Side-chain swaps in a minibinder against glutamyl-tRNA(Gln) amidotransferase subunit E

This site on Acidaminococcaceae glutamyl-tRNA(Gln) amidotransferase subunit E posed a problem of mixed chemistry. Its helices present methionine, phenylalanine and leucine among acidic and basic side chains, so a binder had to cover greasy surface without stranding charges. All structures and binding effects here are model predictions, not experimental findings.

Target: MSIKDLLTADMKQAMRDRESGKLALGVIRMARSNIRNIEIDDKKDLSDDEVMAVLMKEVKMRQDSIEEFKKAGRVELVEQNEKEIAVLQKYLPQQLSDEELKALVQEAVTECGATSQKDMGKVMPLVIGKTKGRADGKRINMLVREILK

Starting 71-residue binder: METAWERLRKFQSPRWSKRAKEIAKFTVRRALANGVSDEEIVRLLKEAAKKGLSSAVQAAFRLAELLKRNQ

The two are predicted to dock like this:
């Protein structure tokens, strides 16, 4: 069952849940709309990996909004966004620990024979592919730089 | 006639950070996806402008409040 199929099923369940499903419904509707717009613009069906990338961006945008809402003391908007992130995380893998990420970075370094930071261009795509959205790109970059010294 | 995107473009300041612009666009997309009409979004943005709320973040606050009421 694809992530798109799960989103559709969960949308229908959220509609049946009435008031208790309204927050999830709004999140799922937006995610489905974003996916559809991309599929129309690019004239393709998105894979689960591509769908996860869309959902990760929606999480990031909500995290950025939380930072701004915290600065403004808008606790209720912070809480709203936190609940929305929790809905999206159902479709995303649990984030990698530092130990897990370091292991993937070492794996990628070994696979491409990287020996120095000038090899970053060979390593980064491999690590990003291996993490499948379970680690932030800045976090990956920092660890790769650390390992390649 | 006027879309939410056209109004948001007029509401934005040249001095908005890239982040603030992205948050504003994201919030308009959230509102549209949740059934808030272009007309309602345009009205809300005009009201914020009349109160001197010109930053993208302040517009996002108003739109997020609207979304909360609709959920």
């Amino acid at each position: 069952m694809s992530i798109k199929d799960l989103l559709t099923a969960d949308m229908k369940q959220a509609m049946r849940d009435r008031e208790s499903g309204k927050l999830a419904l709004g999140v799922i509707r937006m995610a489905r709309s974003n996916i559809r717009n991309i599929e129309i613009d690019d004239k393709k069906d998105l894979s689960d990996d591509e769908v996860m990338a869309v959902l990760m961006k929606e999480v990031k945008m909500r995290q950025d909004s939380i930072e701004e809402f915290k600065k403004a003391g808008r606790v209720e908007l912070v809480e709203q966004n936190e609940k929305e992130i929790a809905v999206l995380q159902k479709y995303l893998p649990q984030q990698l620990s530092d130990e897990e990420l370091k292991a993937l970075v070492q794996e990628a370094v070994t696979e491409c024979g990287a020996t120095s930071q000038k090899d970053m261009g060979k390593v980064m795509p491999l690590v990003i592919g291996k993490t499948k959205g379970r680690a932030d790109g800045k976090r990956i970059n920092m660890l790769v730089r650390e390992i390649l010294k | 006639m006027e879309t939410a995107w056209e109004r948001l473009r007029k509401f934005q300041s040249p001095r908005w950070s890239k982040r603030a612009k992205e948050i504003a666009k994201f919030t308009v997309r959230r509102a549209l996806a949740n059934g808030v009409s272009d007309e309602e979004i345009v009205r809300l943005l005009k009201e914020a402008a009349k109160k001197g709320l010109s930053s993208a973040v302040q517009a996002a606050f108003r739109l997020a409040e609207l979304l909360k009421r609709n959920q």

The binder approached mainly through helices 2 and 4. Swapped residues below belong to the binder, and their contact partners to the target. Each round was compared with the template, the best design so far, and swaps were carried forward only where I say so.

Round 1 put lysine in place of Arg19, which hydrogen-bonded to the backbone of target Asp64 and formed salt bridges with Asp64, Glu67 and Glu68. By the model's reckoning, the variant bound about as well as the template. Lysine lay against Asp64 and paired with Glu67, suggesting that a positive charge mattered more than arginine's exact network.

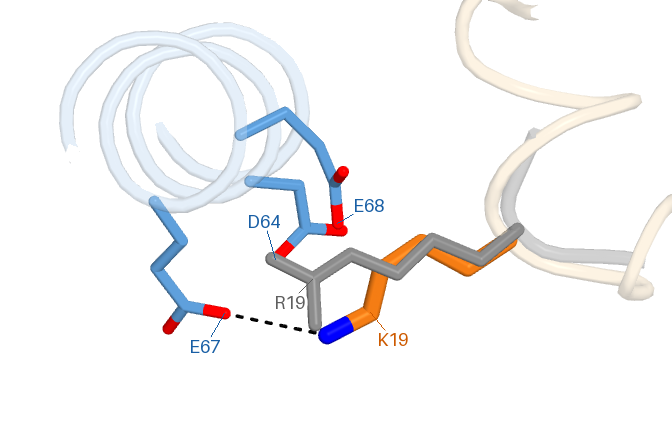
Lysine in place of Arg19 near target Asp64, Glu67 and Glu68, with the old side chain gray, the new one orange and target residues blue. Here and below, any dashes link polar atoms that lie close in one sampled model; the text follows the consensus of the predictions, so the two can differ.

Round 2 tried arginine in place of Ala33, which rested on target Met30. The swap was predicted to disfavor binding. No reliable pose emerged, though repulsion from the target's nearby Arg29 was one possible cause.

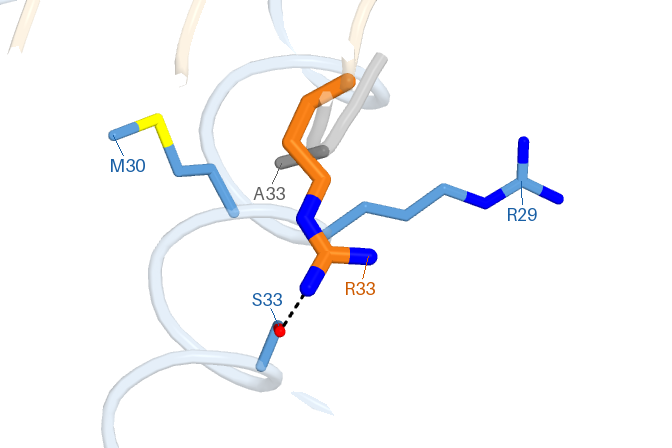
Arginine in place of Ala33, with target Arg29, Met30 and Ser33.

Round 3 put leucine in place of Phe26, whose ring lay against target Met30, Glu58, Met61 and Arg62. With this swap, binding would probably be severely compromised. The model could not place the binder confidently. I suspect leucine was too small to span the surface that the ring covered.

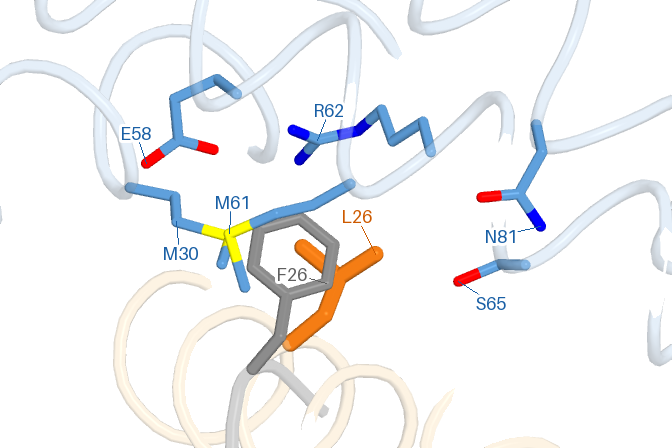
Leucine in place of Phe26, with target Met30, Glu58, Met61 and Arg62.

Round 4 combined lysine in place of Ala64, which touched target Leu77, with isoleucine in place of Glu65, which paired with target Arg74. My read was a probable loss in affinity. The pose was uncertain, and either adding charge beside a leucine or removing the salt bridge could have been responsible.

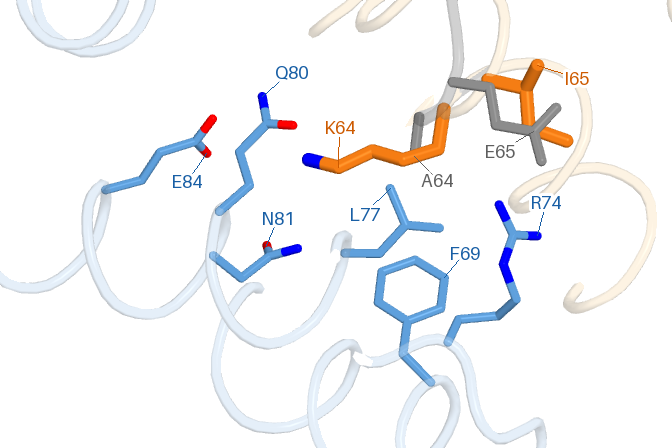
Lysine in place of Ala64 and isoleucine in place of Glu65, with target Phe69, Arg74 and Leu77.

Round 5 examined glutamine in place of Ala33, beside target Met30, and arginine in place of Phe61, which contacted Phe69, Ala72 and Leu77. Predicted binding was greatly diminished. There was no dependable pose. Arginine seemed a poor match for that nonpolar patch, but the swaps were not separated.

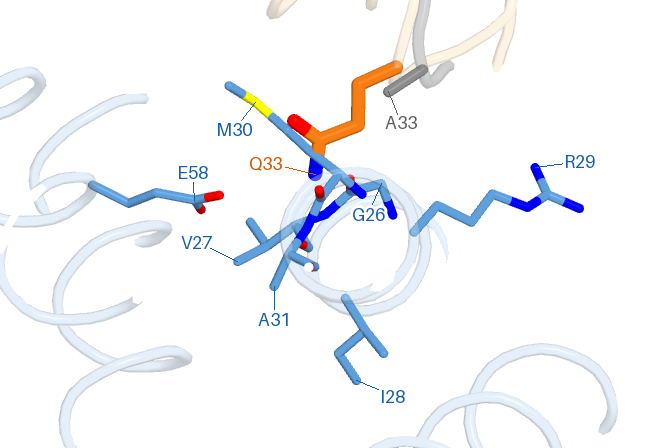
Glutamine in place of Ala33, with the variant laid onto the earlier design's pose near target Gly26, Arg29 and Met30.

Round 6 put isoleucine in place of Phe61, the ring against target Phe69, Ala72 and Leu77. The model rated this variant a far stronger binder, and it became the template. Isoleucine kept Phe69 and Leu77 and exchanged Ala72 for Arg74. A compact hydrophobe perhaps let helix 4 seat better.

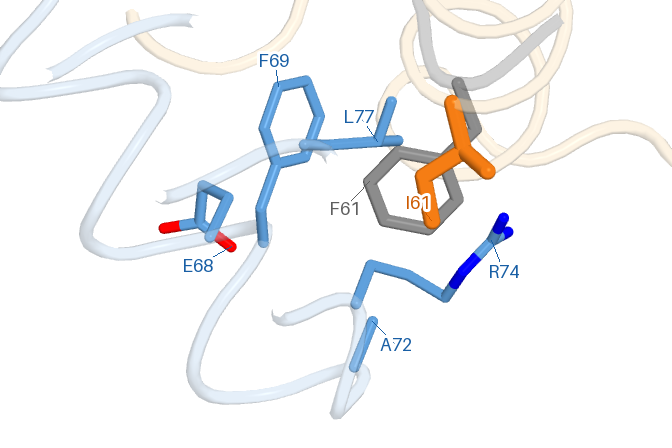
Isoleucine in place of Phe61, with target Phe69, Ala72, Arg74 and Leu77.

Round 7 paired arginine in place of Glu22, which grazed target Met61, with leucine in place of Phe26, the ring spanning Met30, Glu58, Met61 and Arg62. Together they strongly disfavored modelled binding. Arg22 gained a salt bridge to target Asp64, but Leu26 reached only Met61 and Arg62. Given round 3, losing the ring was the likelier cause.

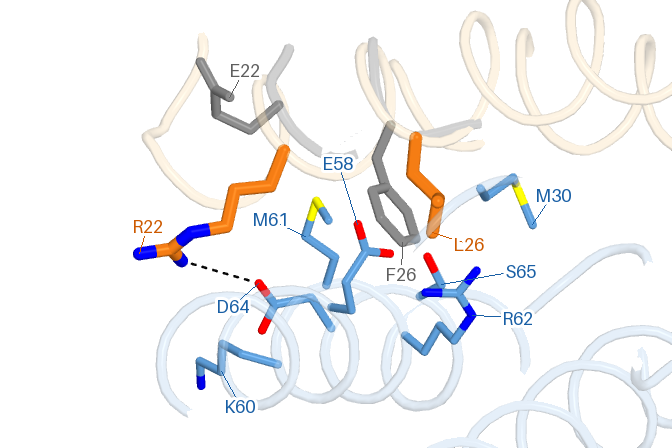
Leucine in place of Phe26 and arginine in place of Glu22, with target Met30, Met61, Arg62 and Asp64.

Round 8 put serine in place of Arg19, the partner of target Asp64, Glu67 and Glu68, and proline in place of Ala56, which had no steady contact. Binding would probably suffer badly. Neither new residue held onto the target. The salt bridges were gone, and proline may also have distorted helix 4.

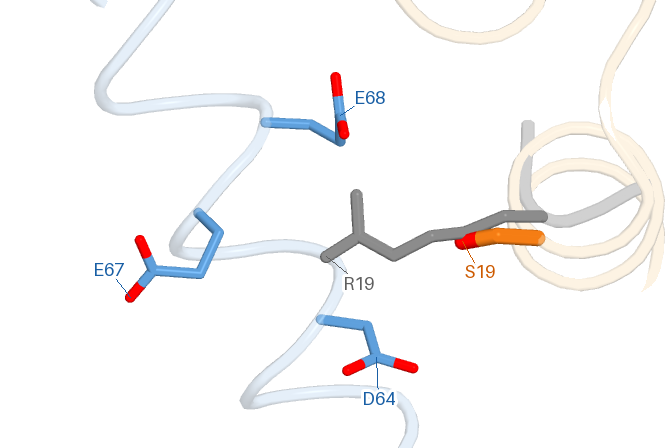
Serine in place of Arg19, with target Asp64, Glu67 and Glu68.

Round 9 tried leucine in place of the binder's Arg29, which lay along target Met30. I read this as a probable large loss in affinity. Leucine only brushed Met30 and Asn34, so a shorter, branched side chain may have lacked the necessary reach.

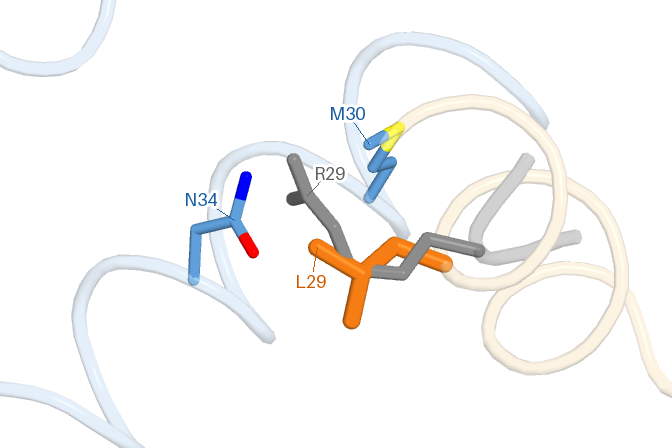
Leucine in place of binder Arg29, with target Met30 and Asn34.

Round 10 examined alanine in place of Val57, which leaned on target Glu68. Computed binding was diminished. Alanine still touched Glu68, so the contacts explained little, though it presumably buried less surface.

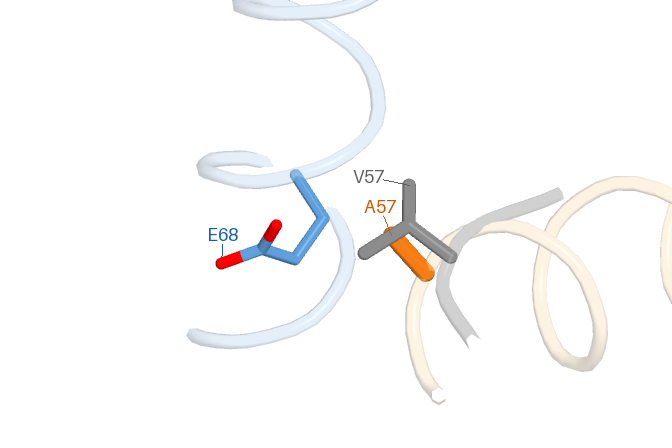
Alanine in place of Val57, with target Glu68.

Round 11 put leucine in place of Glu22, at the edge of target Met61, and tryptophan in place of Gln71, which hydrogen-bonded to Gln80. By the model's reckoning, this was a far weaker binder. Leu22 still only skimmed Met61, while Trp71 lay against Gln80 and Glu84. Trading a hydrogen bond for bulk on polar surface may have contributed.

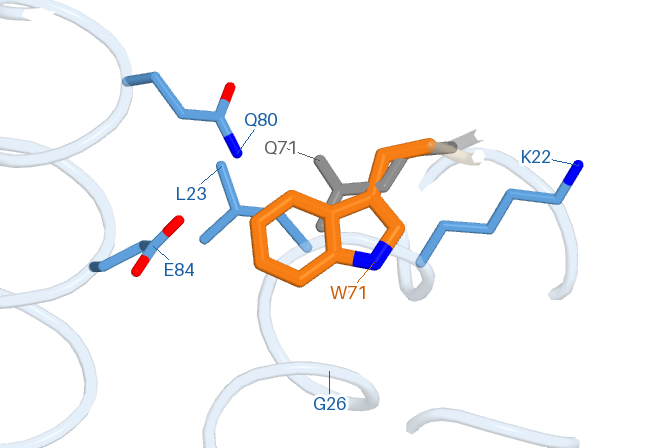
Tryptophan in place of Gln71, with target Gln80 and Glu84.

Round 12 combined lysine in place of Arg15, a loop residue without steady contacts, and phenylalanine in place of Arg30, which touched target Met30, paired with Glu84 and sat near Arg62. The predicted influence was roughly neutral. Lys15 stayed free, and Phe30 covered Gly26, Val27, Met30 and Glu84. Extra packing and less repulsion from Arg62 plausibly offset the lost salt bridge.

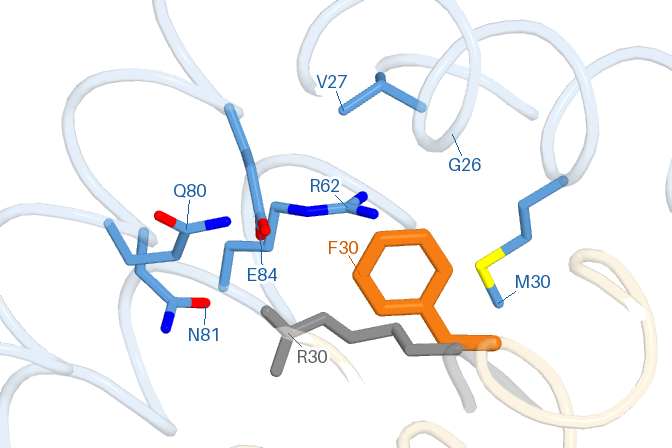
Phenylalanine in place of Arg30, with target Gly26, Val27, Met30, Arg62 and Glu84.

Round 13 put alanine in place of Glu65, the partner of target Arg74, and histidine in place of Gln71, the partner of Gln80. Binding would probably be compromised. Ala65 made only glancing contact with Arg74 and Leu77, and His71 hydrogen-bonded through its backbone to Lys22. Either lost polar interaction could have mattered.

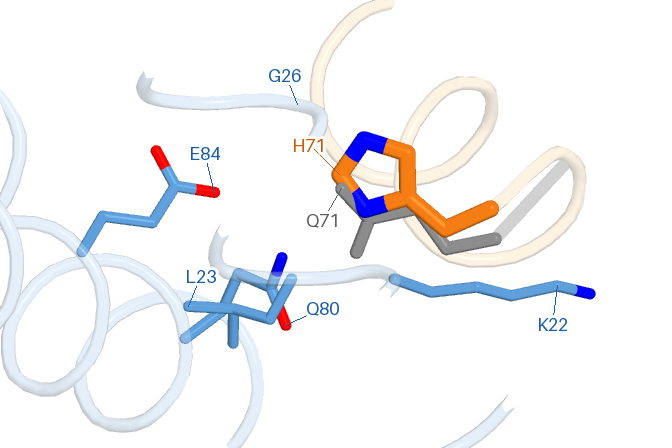
Histidine in place of Gln71, with target Lys22, Gln80 and Glu84.

Round 14 tried aspartate in place of Glu22, marginal to target Met61, and glutamate in place of Ala64, now against Phe69 and Leu77. My read was that affinity probably fell. Asp22 touched Met61 and Glu64 kept alanine's neighbors. A carboxylate on that greasy patch may have been costly, though it was not tested alone.

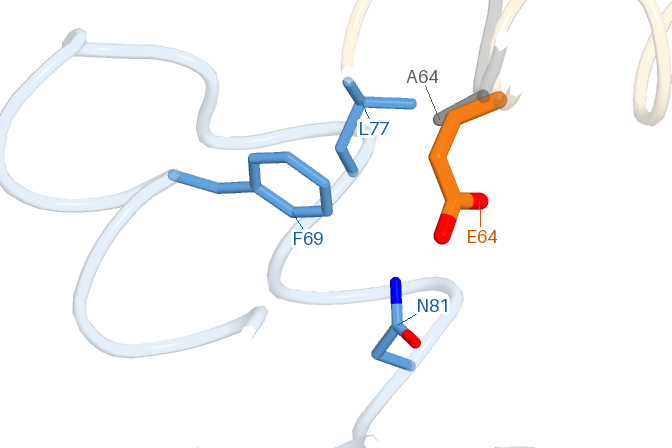
Glutamate in place of Ala64, with target Phe69, Leu77 and Asn81.

Round 15 examined histidine in place of Arg19, at the target's acidic cluster, and tryptophan in place of Ile61, against Phe69, Arg74 and Leu77. Predicted binding dropped sharply. His19 touched Asp64 without salt bridges, and Trp61 gained Ala72 but lost Leu77. Missing charge and excess bulk were both plausible causes.

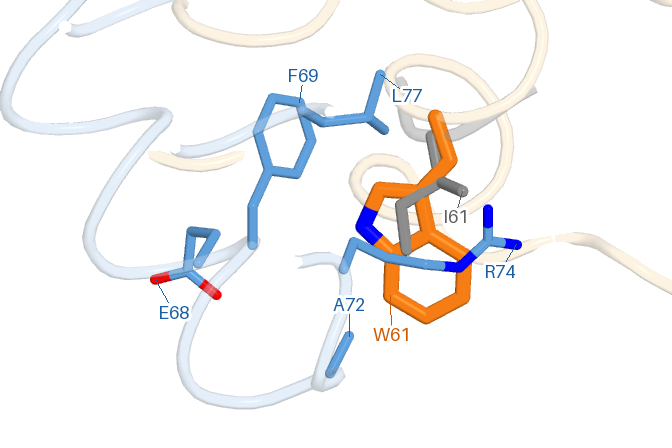
Tryptophan in place of Ile61, with target Phe69, Ala72, Arg74 and Leu77.

Round 16 put methionine in place of both Arg29 and Ala33 of the binder, each touching target Met30. The model judged this a stronger binder, and it became the template. Both methionines met target Met30, and Met33 also reached the target's Arg29 and Ser33. Long, flexible, uncharged chains may offer the reach that leucine lacked at 29 without the charge that arginine brought to 33, but neither swap could be credited alone.

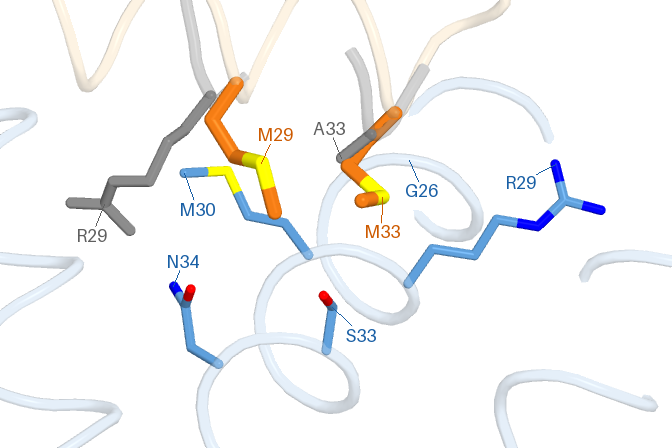
Methionine in place of binder Ala33 and Arg29, with target Arg29, Met30, Ser33 and Asn34.

Round 17 combined valine in place of Ala24, which had no steady target contact, and alanine in place of Val57, against target Glu68. The pair was predicted to disfavor binding heavily. Ala57 hardly reached Glu68, and the binder's Met29, Ala60 and Lys68 lost contacts. Val24 stayed off the target but may have disturbed the binder's own packing, compounding the loss seen in round 10.

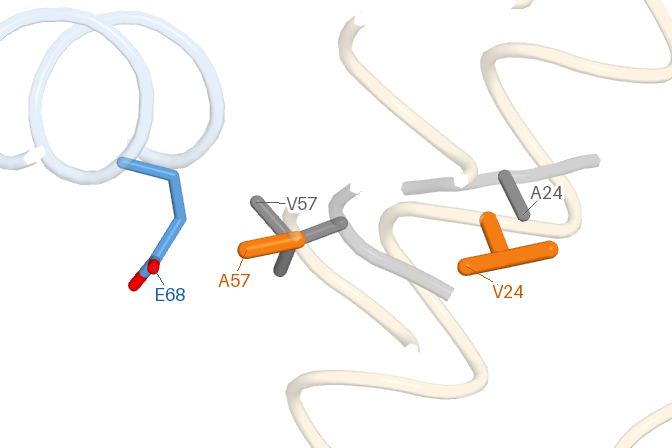
Alanine in place of Val57 and valine in place of Ala24, with target Glu68.

Round 18 put serine in place of Arg19, at target Asp64, Glu67 and Glu68, and leucine in place of Phe26, between Met30 and Met61. Binding would probably be much poorer. No trustworthy pose was found, consistent with removing charge pairing and aromatic packing together.

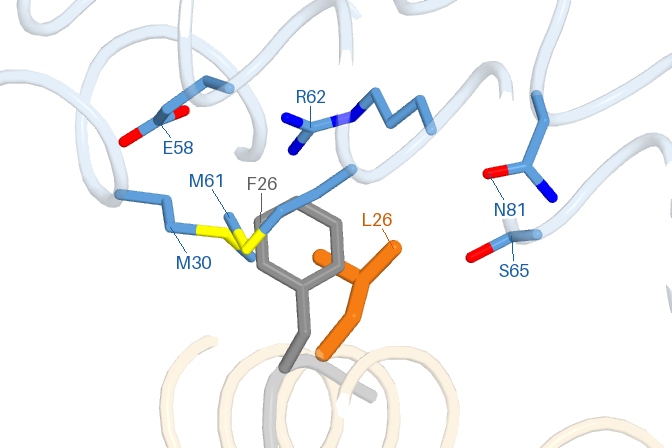
Leucine in place of Phe26, with target Met30, Glu58, Met61 and Arg62.

Round 19 tried serine in place of Arg19, again at the acidic cluster, with arginine in place of Glu22, now resting on target Met61. I read this as a probable steep loss in affinity. Ser19 made no lasting contact and Arg22 touched only Met61, so the relocated charge apparently could not substitute.

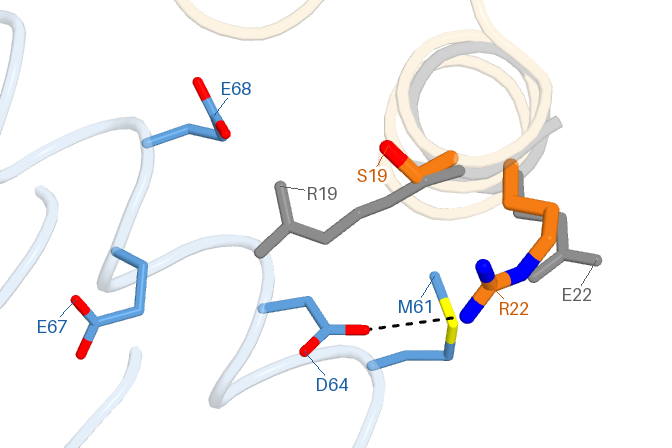
Serine in place of Arg19 and arginine in place of Glu22, with target Met61, Asp64, Glu67 and Glu68.

The best design came from round 16, with isoleucine in place of Phe61 and methionine in place of Arg29 and Ala33. It had a confidently modelled interface and was predicted to bind far better than the start.

Final binder: METAWERLRKFQSPRWSKRAKEIAKFTVMRALMNGVSDEEIVRLLKEAAKKGLSSAVQAAIRLAELLKRNQ

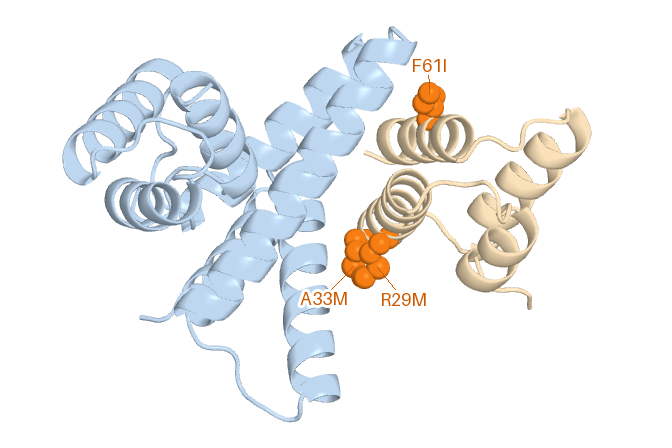
The final complex, with the target pale blue, the binder pale orange and side chains that differ from the start as orange spheres.

On binder helix 2, the predictions favored a positive side chain at 19, arginine or lysine, facing the target's acidic cluster, and phenylalanine at 26 between target Met30 and Met61. They also favored methionines together at 29 and 33 around target Met30, while position 30 tolerated arginine or phenylalanine. On helix 4, they favored isoleucine over phenylalanine at 61 near target Phe69, and valine over alanine at 57 against Glu68.

The case for keeping binder Ala64 small and uncharged, Glu65 paired with target Arg74, and Gln71 bonded to target Gln80 was softer, resting on combined swaps. The clearest things to avoid were leucine at 26 or 29, arginine at 33 and alanine at 57. Variants lacking the charge at 19, or carrying arginine or tryptophan at 61, also fared badly in the predictions, though always alongside another swap.